The site on this target, a DUF2199 domain-containing protein from Paludibaculum fermentans, sets nonpolar strand residues among helices and loops rich in acidic side chains. A binder has to cover the greasy part while leaving the nearby charges and backbone groups with partners or with water. All structures and binding effects here are presumably reasonable computed estimates, and none has been measured.

Target sequence: MSFAADSPDMYANMSESDRETRAVIGSDQCIIDGKWFFLRGCLEIPLIGSREVFLWGLWAILHETDFDEISESWEEVGRQQLHGPFKGRLANSLSACYEDCLNLKLRIVLRPVGERPLFVLEETEHPLSLAQATGISEQAAVELAVKLLHCPY

Starting 71-residue minibinder: SVEDLSEEEIEEKVEEAAKLIKSGFPSDYFRAFRIVFGATDLNAKEIQQILQIGKKNERRFRRILRRVFRR

Predicted starting complex, target first:
Amino acid sequence: MSFAADSPDMYANMSESDRETRAVIGSDQCIIDGKWFFLRGCLEIPLIGSREVFLWGLWAILHETDFDEISESWEEVGRQQLHGPFKGRLANSLSACYEDCLNLKLRIVLRPVGERPLFVLEETEHPLSLAQATGISEQAAVELAVKLLHCPY
Amino acid sequence: SVEDLSEEEIEEKVEEAAKLIKSGFPSDYFRAFRIVFGATDLNAKEIQQILQIGKKNERRFRRILRRVFRR
Repeated sequence: MSFAADSPDMYANMSESDRETRAVIGSDQCIIDGKWFFLRGCLEIPLIGSREVFLWGLWAILHETDFDEISESWEEVGRQQLHGPFKGRLANSLSACYEDCLNLKLRIVLRPVGERPLFVLEETEHPLSLAQATGISEQAAVELAVKLLHCPY
Repeated sequence: SVEDLSEEEIEEKVEEAAKLIKSGFPSDYFRAFRIVFGATDLNAKEIQQILQIGKKNERRFRRILRRVFRR
């Protein structure tokens, strides 16, 4: 089961004209105003009693120098052992399922070339952080999937 | 603000941007974007138009870059 956001919220909330003149976006990277830098990654939630996960394909904002290091190592074999992890913050809201997700602190953990980074939330009392740390039941995962299918956005 | 570049700095940026665009990797496109953004007052749309030229015609791309970097 999975959900994916096509862009950071900051990009999605811009007008079409502003997107064209202020931003550049691809499948995995976004830059706004030459000063806000975003990467796409995977926030995985373990399913209790299973090897499977609930996969959130989301965006994180990070510091310019870290964005540069990741970009320069994009095709570097072994990069996951040589670079990072990097600090970032969640750049998407998940308000259909979880409140107050925007700007949650996380680590960006690189994976081998060809795989998106993992997003590991800082351990806090926030429900999404707890879900990642402890896992969720398969029934809870089904309930999330149902909410996402019935969200008229 | 954008500062004047020496001819040596211009050629370094042109060479780097051209190599990045030639690779065809999406991350290198973003790195080329940042080189042009940092060296000019062009907006995102204008820069992307120039980078698209670079995908098709390296000689024209290098010529355009030299012009925009000189101001």

Each trial mutates the running best, which is initially the starting design, and is compared with it. Mutations are always in the binder, and they carry forward only when the variant does better.

## Trial 1: position 25

Is F25Y expected to be affinity-enhancing or affinity-reducing?

Result: Expected to be neither. This loop residue lies against target E75 with either ring, so the added hydroxyl seems to be tolerated. Elsewhere, binder S27 gains contact with target S71 and binder K45 forms a salt bridge with target E20, without a net benefit. F25 stays.

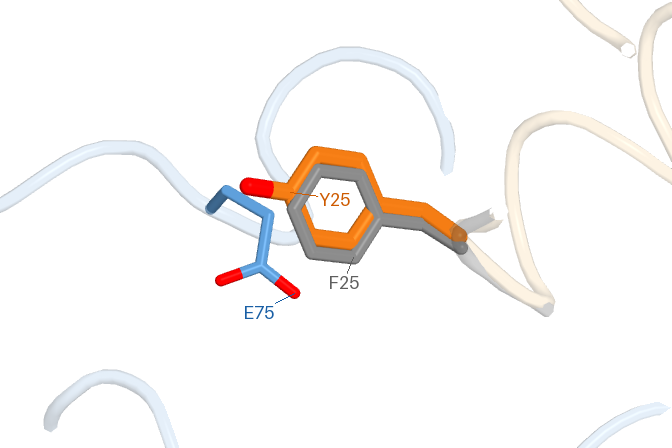
F25Y beside target E75, with the old side chain gray, the new one orange and target residues blue. Here and below, any dashes link polar atoms that lie close in one sampled model; only those that persist from model to model count as bonds in the text.

## Trial 2: positions 27 and 45

In the prediction, does S27E/K45R weaken or strengthen binding to the target?

Result: Weakens it greatly, and the binder can no longer be placed reliably. Before the change, S27 in helix 2 rests against target W74, and K45 in helix 3 makes a backbone hydrogen bond with target E20. Glutamate may be too large for the serine's place and brings negative charge to an acidic surface, but the two effects are not separated. Both mutations are dropped.

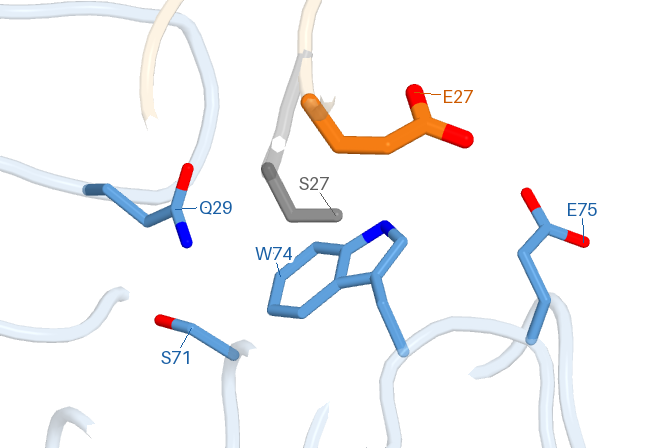
S27E with target Q29, S71, W74 and E75.

## Trial 3: position 44

Is the target predicted to be bound less tightly after A44N?

Result: Yes, far less tightly, with no dependable binding arrangement. A44 in helix 3 nestles against target T21, R22 and A23, and its backbone hydrogen-bonds to that of T21. The chains come very close here, so a spot that suits a methyl group probably cannot take asparagine's larger, polar amide. A44 stays.

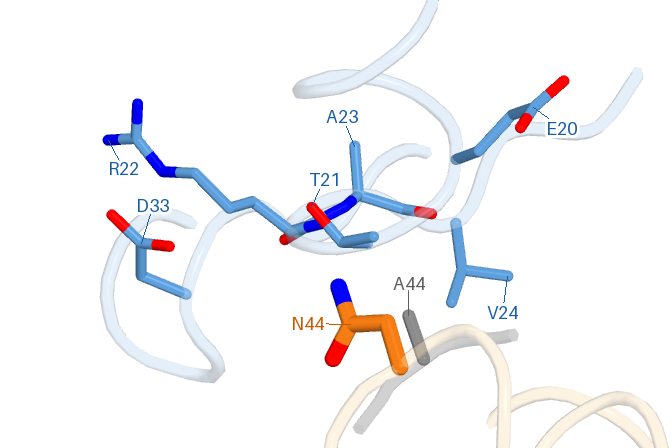
A44N with target E20 through V24 and D33.

## Trial 4: positions 26 and 34

Is the P26V/R34G variant likely to gain or lose affinity for the target?

Result: Likely to lose a great deal, and its position on the target becomes uncertain. Both residues belong to helix 2. P26 only grazes target Q29, whereas R34 lies against target I31, F37 and E64 and forms salt bridges with E64 and D68. Glycine offers neither packing nor charge and tends to destabilize helices, making it the likelier cause, though P26V may contribute. Neither is kept.

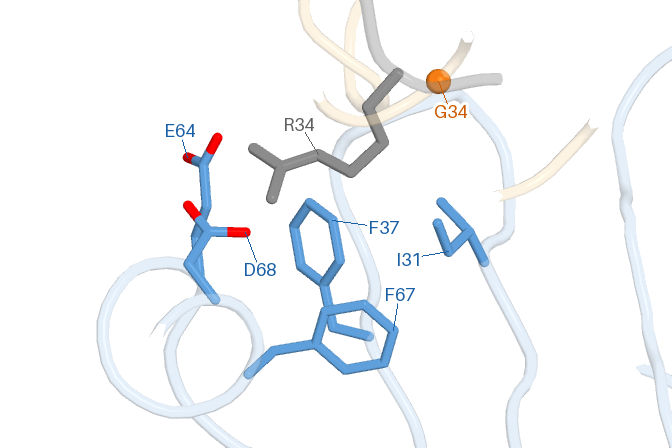
R34G laid onto the earlier design's pose, with target I31, F37, E64, F67 and D68.

## Trial 5: positions 19 and 33

Is K19R/F33Y predicted to compromise binding relative to the running best?

Result: No, it is an improvement. Position 19 in helix 1 makes no lasting target contact as lysine or arginine. Position 33 in helix 2 covers target V24 as either phenylalanine or tyrosine. The contacts therefore do not explain the gain, and neither mutation can take the credit alone. Both enter the running best.

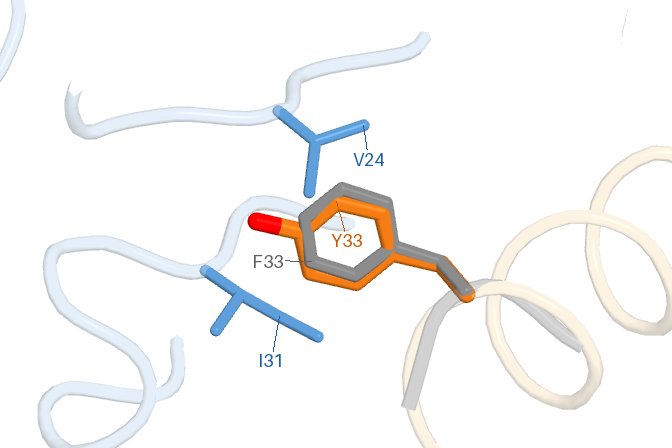
F33Y with target V24 and I31.

## Trial 6: positions 27 and 43

Is S27L/N43P expected to be affinity-enhancing or affinity-reducing?

Result: Expected to be strongly reducing, with no trustworthy complex. In the running best, S27 meets target W74, and N43, in the loop before helix 3, touches target T21. Leucine could crowd the tryptophan, while proline could distort the backbone leading into binder A44. Either might be responsible, and both are discarded.

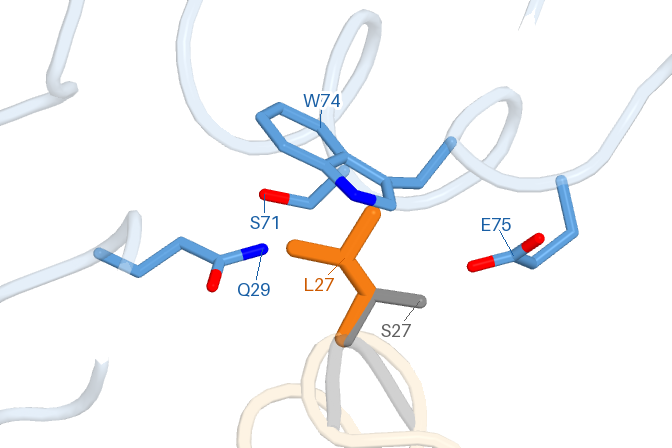
S27L laid onto the earlier design's pose, with target Q29, S71, W74 and E75.

## Trial 7: positions 25 and 44

According to the model, does F25L/A44G weaken or strengthen binding?

Result: Weakens it sharply, leaving the binding mode unresolved. Leucine replaces the flat ring that lies on target E75. Glycine removes the methyl group beside target T21, R22 and A23, and may loosen the backbone that bonds to T21. Position 44 may need its small space filled, though F25L could also account for the loss. The running best is unchanged.

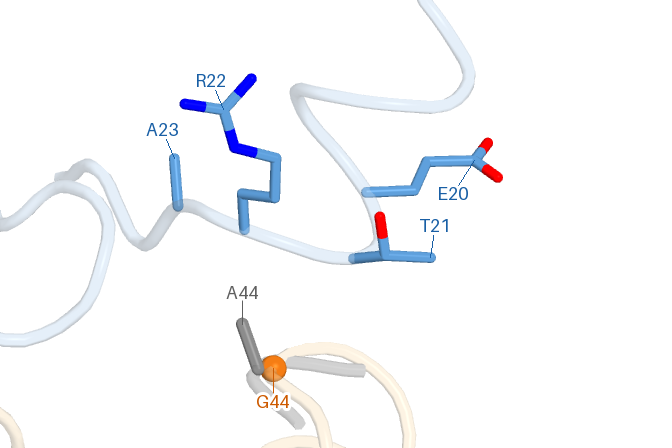
A44G with target E20, T21, R22 and A23.

## Trial 8: position 48

Is the target expected to be bound less tightly after Q48W?

Result: Yes, much less tightly, and the binder finds no clear seat. Q48 in helix 3 lies against target V24. A nonpolar neighbour might seem to invite tryptophan, but the indole probably cannot reproduce the fit and polar interactions of glutamine's amide at this strand. Q48 stays.

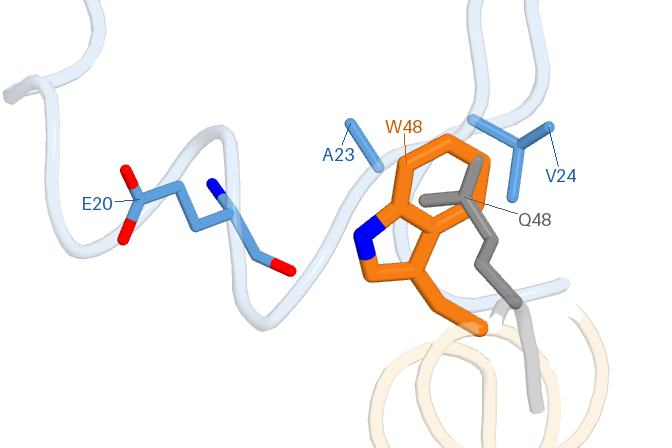
Q48W with target E20, A23 and V24.

## Trial 9: positions 31 and 33

Assess whether the R31K/Y33F variant is likely to gain or lose affinity.

Result: Likely to lose heavily, with no convincing docked structure. R31 in helix 2 lies along target S71 and E72, and Y33 covers target V24. Phenylalanine at 33 is compatible with the starting complex, so suspicion falls on R31K: lysine keeps the charge but lacks arginine's broad, flat tip. Undoing the tyrosine may also cost something. Both mutations are rejected.

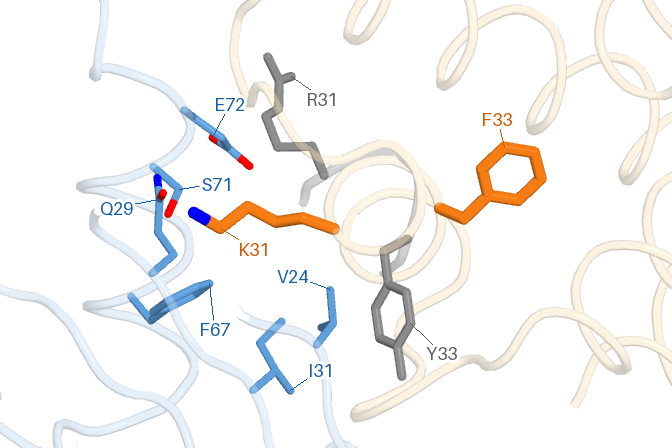
R31K/Y33F laid onto the earlier design's pose, with target V24, Q29, I31, F67, S71 and E72.

## Trial 10: positions 37 and 45

Does F37P/K45R compromise predicted binding relative to the running best?

Result: Yes, it compromises it. Binder F37 in helix 2 rests on the target loop at D33 and G34, a contact that proline loses; proline may also bend the helix. R45 keeps the backbone hydrogen bond to target E20 and adds a salt bridge with it. The loss thus seems to come from F37P, and arginine's fit here points toward S27E as the problem in trial 2. Neither mutation carries forward.

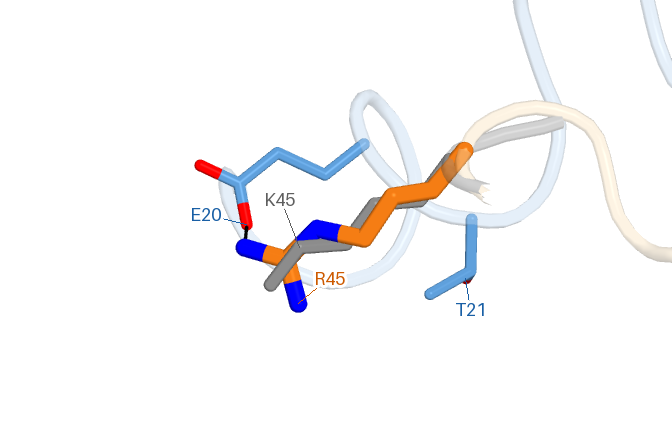
K45R with target E20 and T21.

## Trial 11: position 48

Is Q48M expected to be affinity-enhancing or affinity-reducing?

Result: Expected to be severely reducing, and the binder's placement is in doubt. Methionine is flexible and close to glutamine in size, so it should be able to reach target V24. Bulk alone is therefore a poor explanation. Both methionine and tryptophan lack the amide, which suggests that this position needs its hydrogen bonding. Q48 is retained.

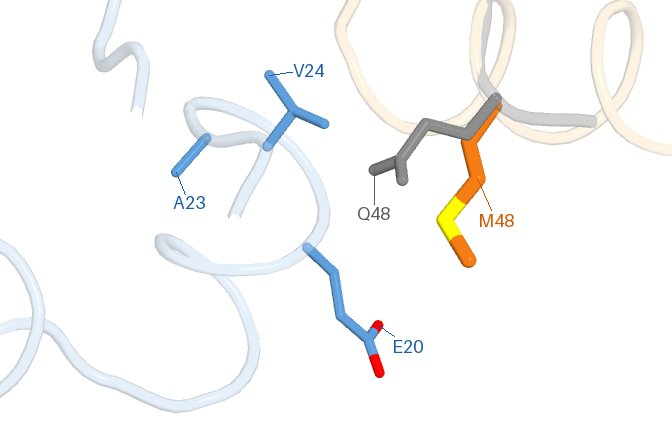
Q48M laid onto the earlier design's pose, with target E20, A23 and V24.

## Trial 12: positions 33 and 48

Is Y33L/Q48W modelled to weaken or strengthen binding?

Result: Weakens it greatly, without a settled interface. Y33 and Q48 both contact target V24, from different helices. Shrinking one does not rescue enlarging the other. Since Q48W causes a large predicted loss by itself, this trial says little about leucine at 33. Both are set aside.

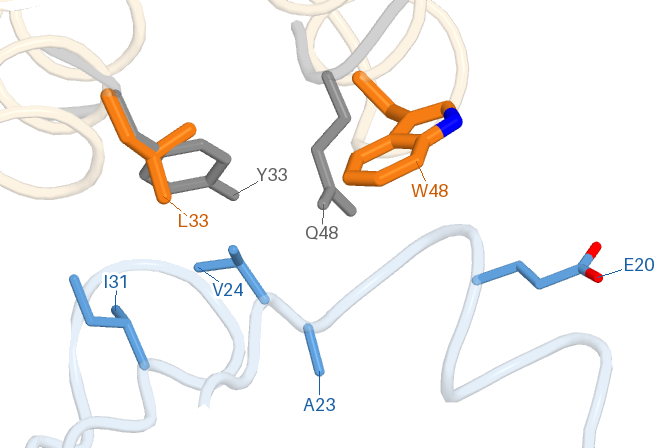
Y33L/Q48W laid onto the earlier design's pose, with target E20, A23, V24 and I31.

## Trial 13: position 49

Does the model have the target bound less tightly after Q49K?

Result: No, more tightly. Position 49 in helix 3 has no persistent target contact before or after, so the contacts offer no explanation. Extra positive charge might complement the acidic target from a distance, or lysine might suit the helix, but these are conjectures. Q49K joins the running best.

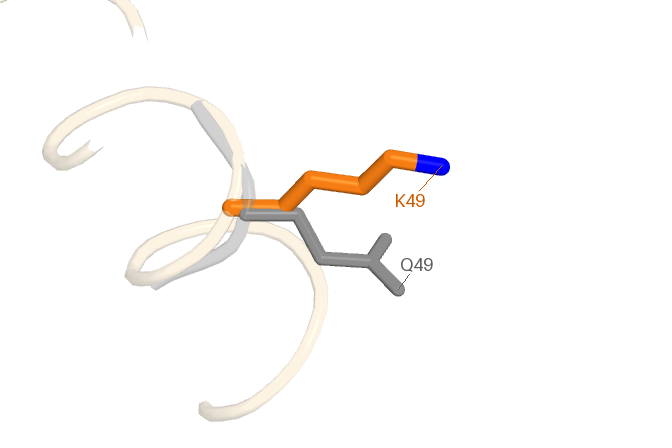
Q49K, with no target residue close enough to be drawn.

## Trial 14: position 27

Is the S27R variant likely to gain or lose affinity for the target?

Result: Likely to lose substantially, with no reliable fit to the target. Positive charge might seem suitable near target E72 and E75, but serine sits directly against target W74. Acidic, nonpolar and basic replacements have now all accompanied large predicted losses, though only arginine is tried alone. All are bigger than serine, so limited room is the simplest inference. S27 stays.

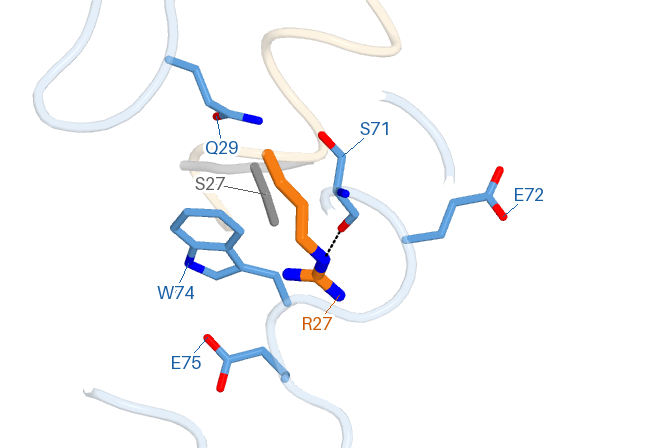
S27R with target Q29, S71, E72, W74 and E75.

## Trial 15: positions 31 and 44

Is R31Y/A44M expected to compromise binding relative to the running best?

Result: Yes, severely, and the complex becomes ill-defined. Tyrosine removes the positive, flexible side chain beside target S71 and E72. Methionine puts a long chain where alanine fits closely against target T21, R22 and A23. Crowding at 44 would agree with trial 3, but the blame cannot be divided. Neither is adopted.

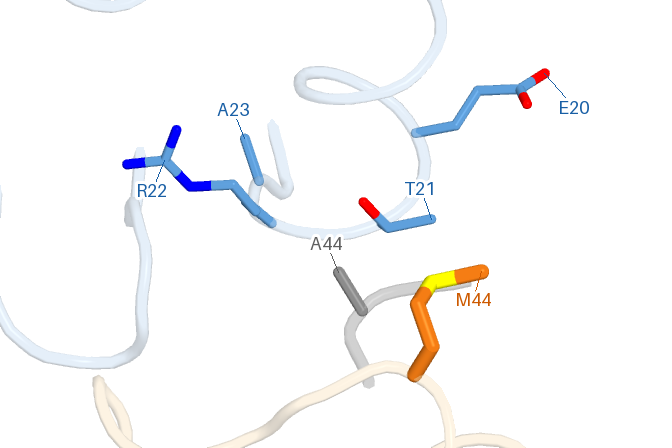
A44M laid onto the earlier design's pose, with target E20, T21, R22 and A23.

## Trial 16: positions 36 and 37

Is V36I/F37Y expected to be affinity-enhancing or affinity-reducing?

Result: Expected to be enhancing. Position 36 in helix 2 makes no steady contact with the target as either residue. Binder Y37 keeps the ring against target D33 and G34 and adds a hydrogen bond to the D33 backbone. That bond is a plausible source of the gain, although V36I could help within the binder. Both pass into the running best.

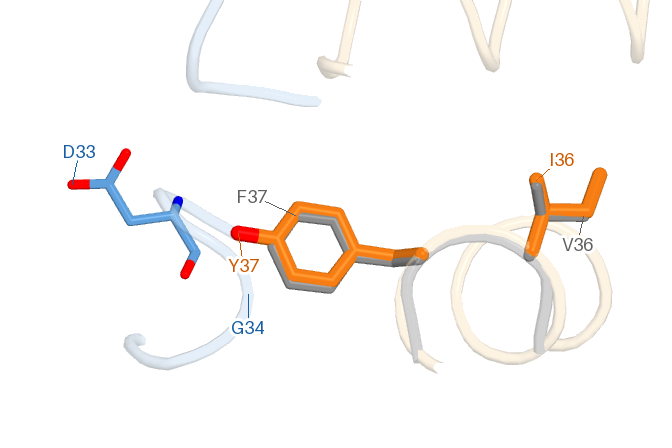
V36I/F37Y with target D33 and G34.

## Trial 17: position 30

In the prediction, does F30T weaken or strengthen binding to the target?

Result: Weakens it drastically, leaving no credible bound arrangement. F30 in helix 2 spreads across target V24, I25, G26, Q29 and I31, the largely nonpolar centre of the site. Small, polar threonine probably leaves much of that surface uncovered, and it is also less suited to a helix. F30 stays.

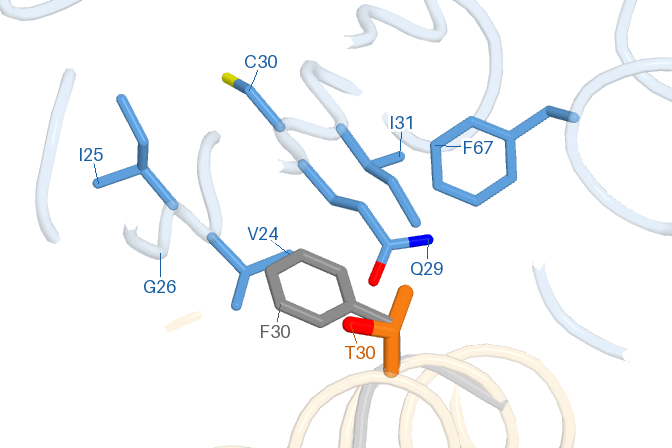
F30T laid onto the earlier design's pose, with target V24, I25, G26, Q29, C30, I31 and F67.

## The overall best

The best design comes from trial 16 and carries K19R/F33Y/V36I/F37Y/Q49K. It is predicted to bind far better than the starting design, with a confidently modelled interface.

Final sequence: SVEDLSEEEIEEKVEEAARLIKSGFPSDYFRAYRIIYGATDLNAKEIQKILQIGKKNERRFRRILRRVFRR

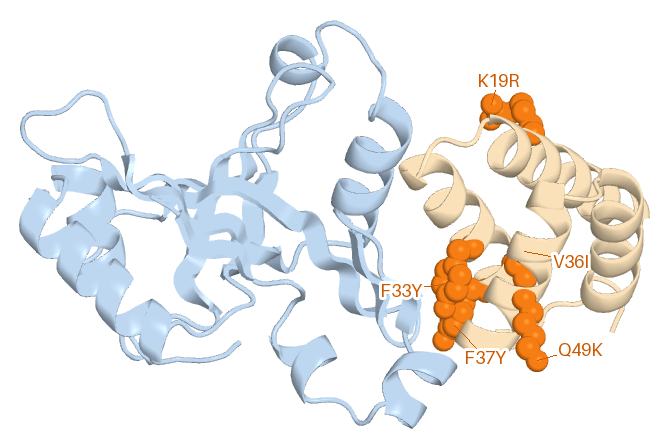
The whole final complex, with the target pale blue, the binder pale orange and side chains that differ from the start as orange spheres.

## What this target wants

The predictions favor aromatic cover for the target's strands, with binder F30 at the centre and Y33 on target V24 and I31. They also favor tyrosine at binder 37 to hydrogen-bond with the target D33 backbone, and accept either phenylalanine or tyrosine at binder 25.

Along the acidic border, they favor keeping binder R34 paired with target E64 and D68, and R31 beside target S71 and E72. Lysine or arginine at binder 45 can pair with target E20. Away from the interface, lysine at 49 helps for reasons the contacts do not reveal, while R19 and I36 are supported only together with their partner mutations.

Where the chains come close, the predictions favor serine at binder 27 against target W74, and alanine at 44, whose backbone bonds to target T21. Binder 48 appears to need glutamine, which in the final model hydrogen-bonds to the target A23 backbone. The changes to avoid are added bulk at 27 or 44, a small polar residue at 30 and nonpolar replacements at 48. Evidence from paired mutations also argues against glycine at 34 or 44 and proline at 37.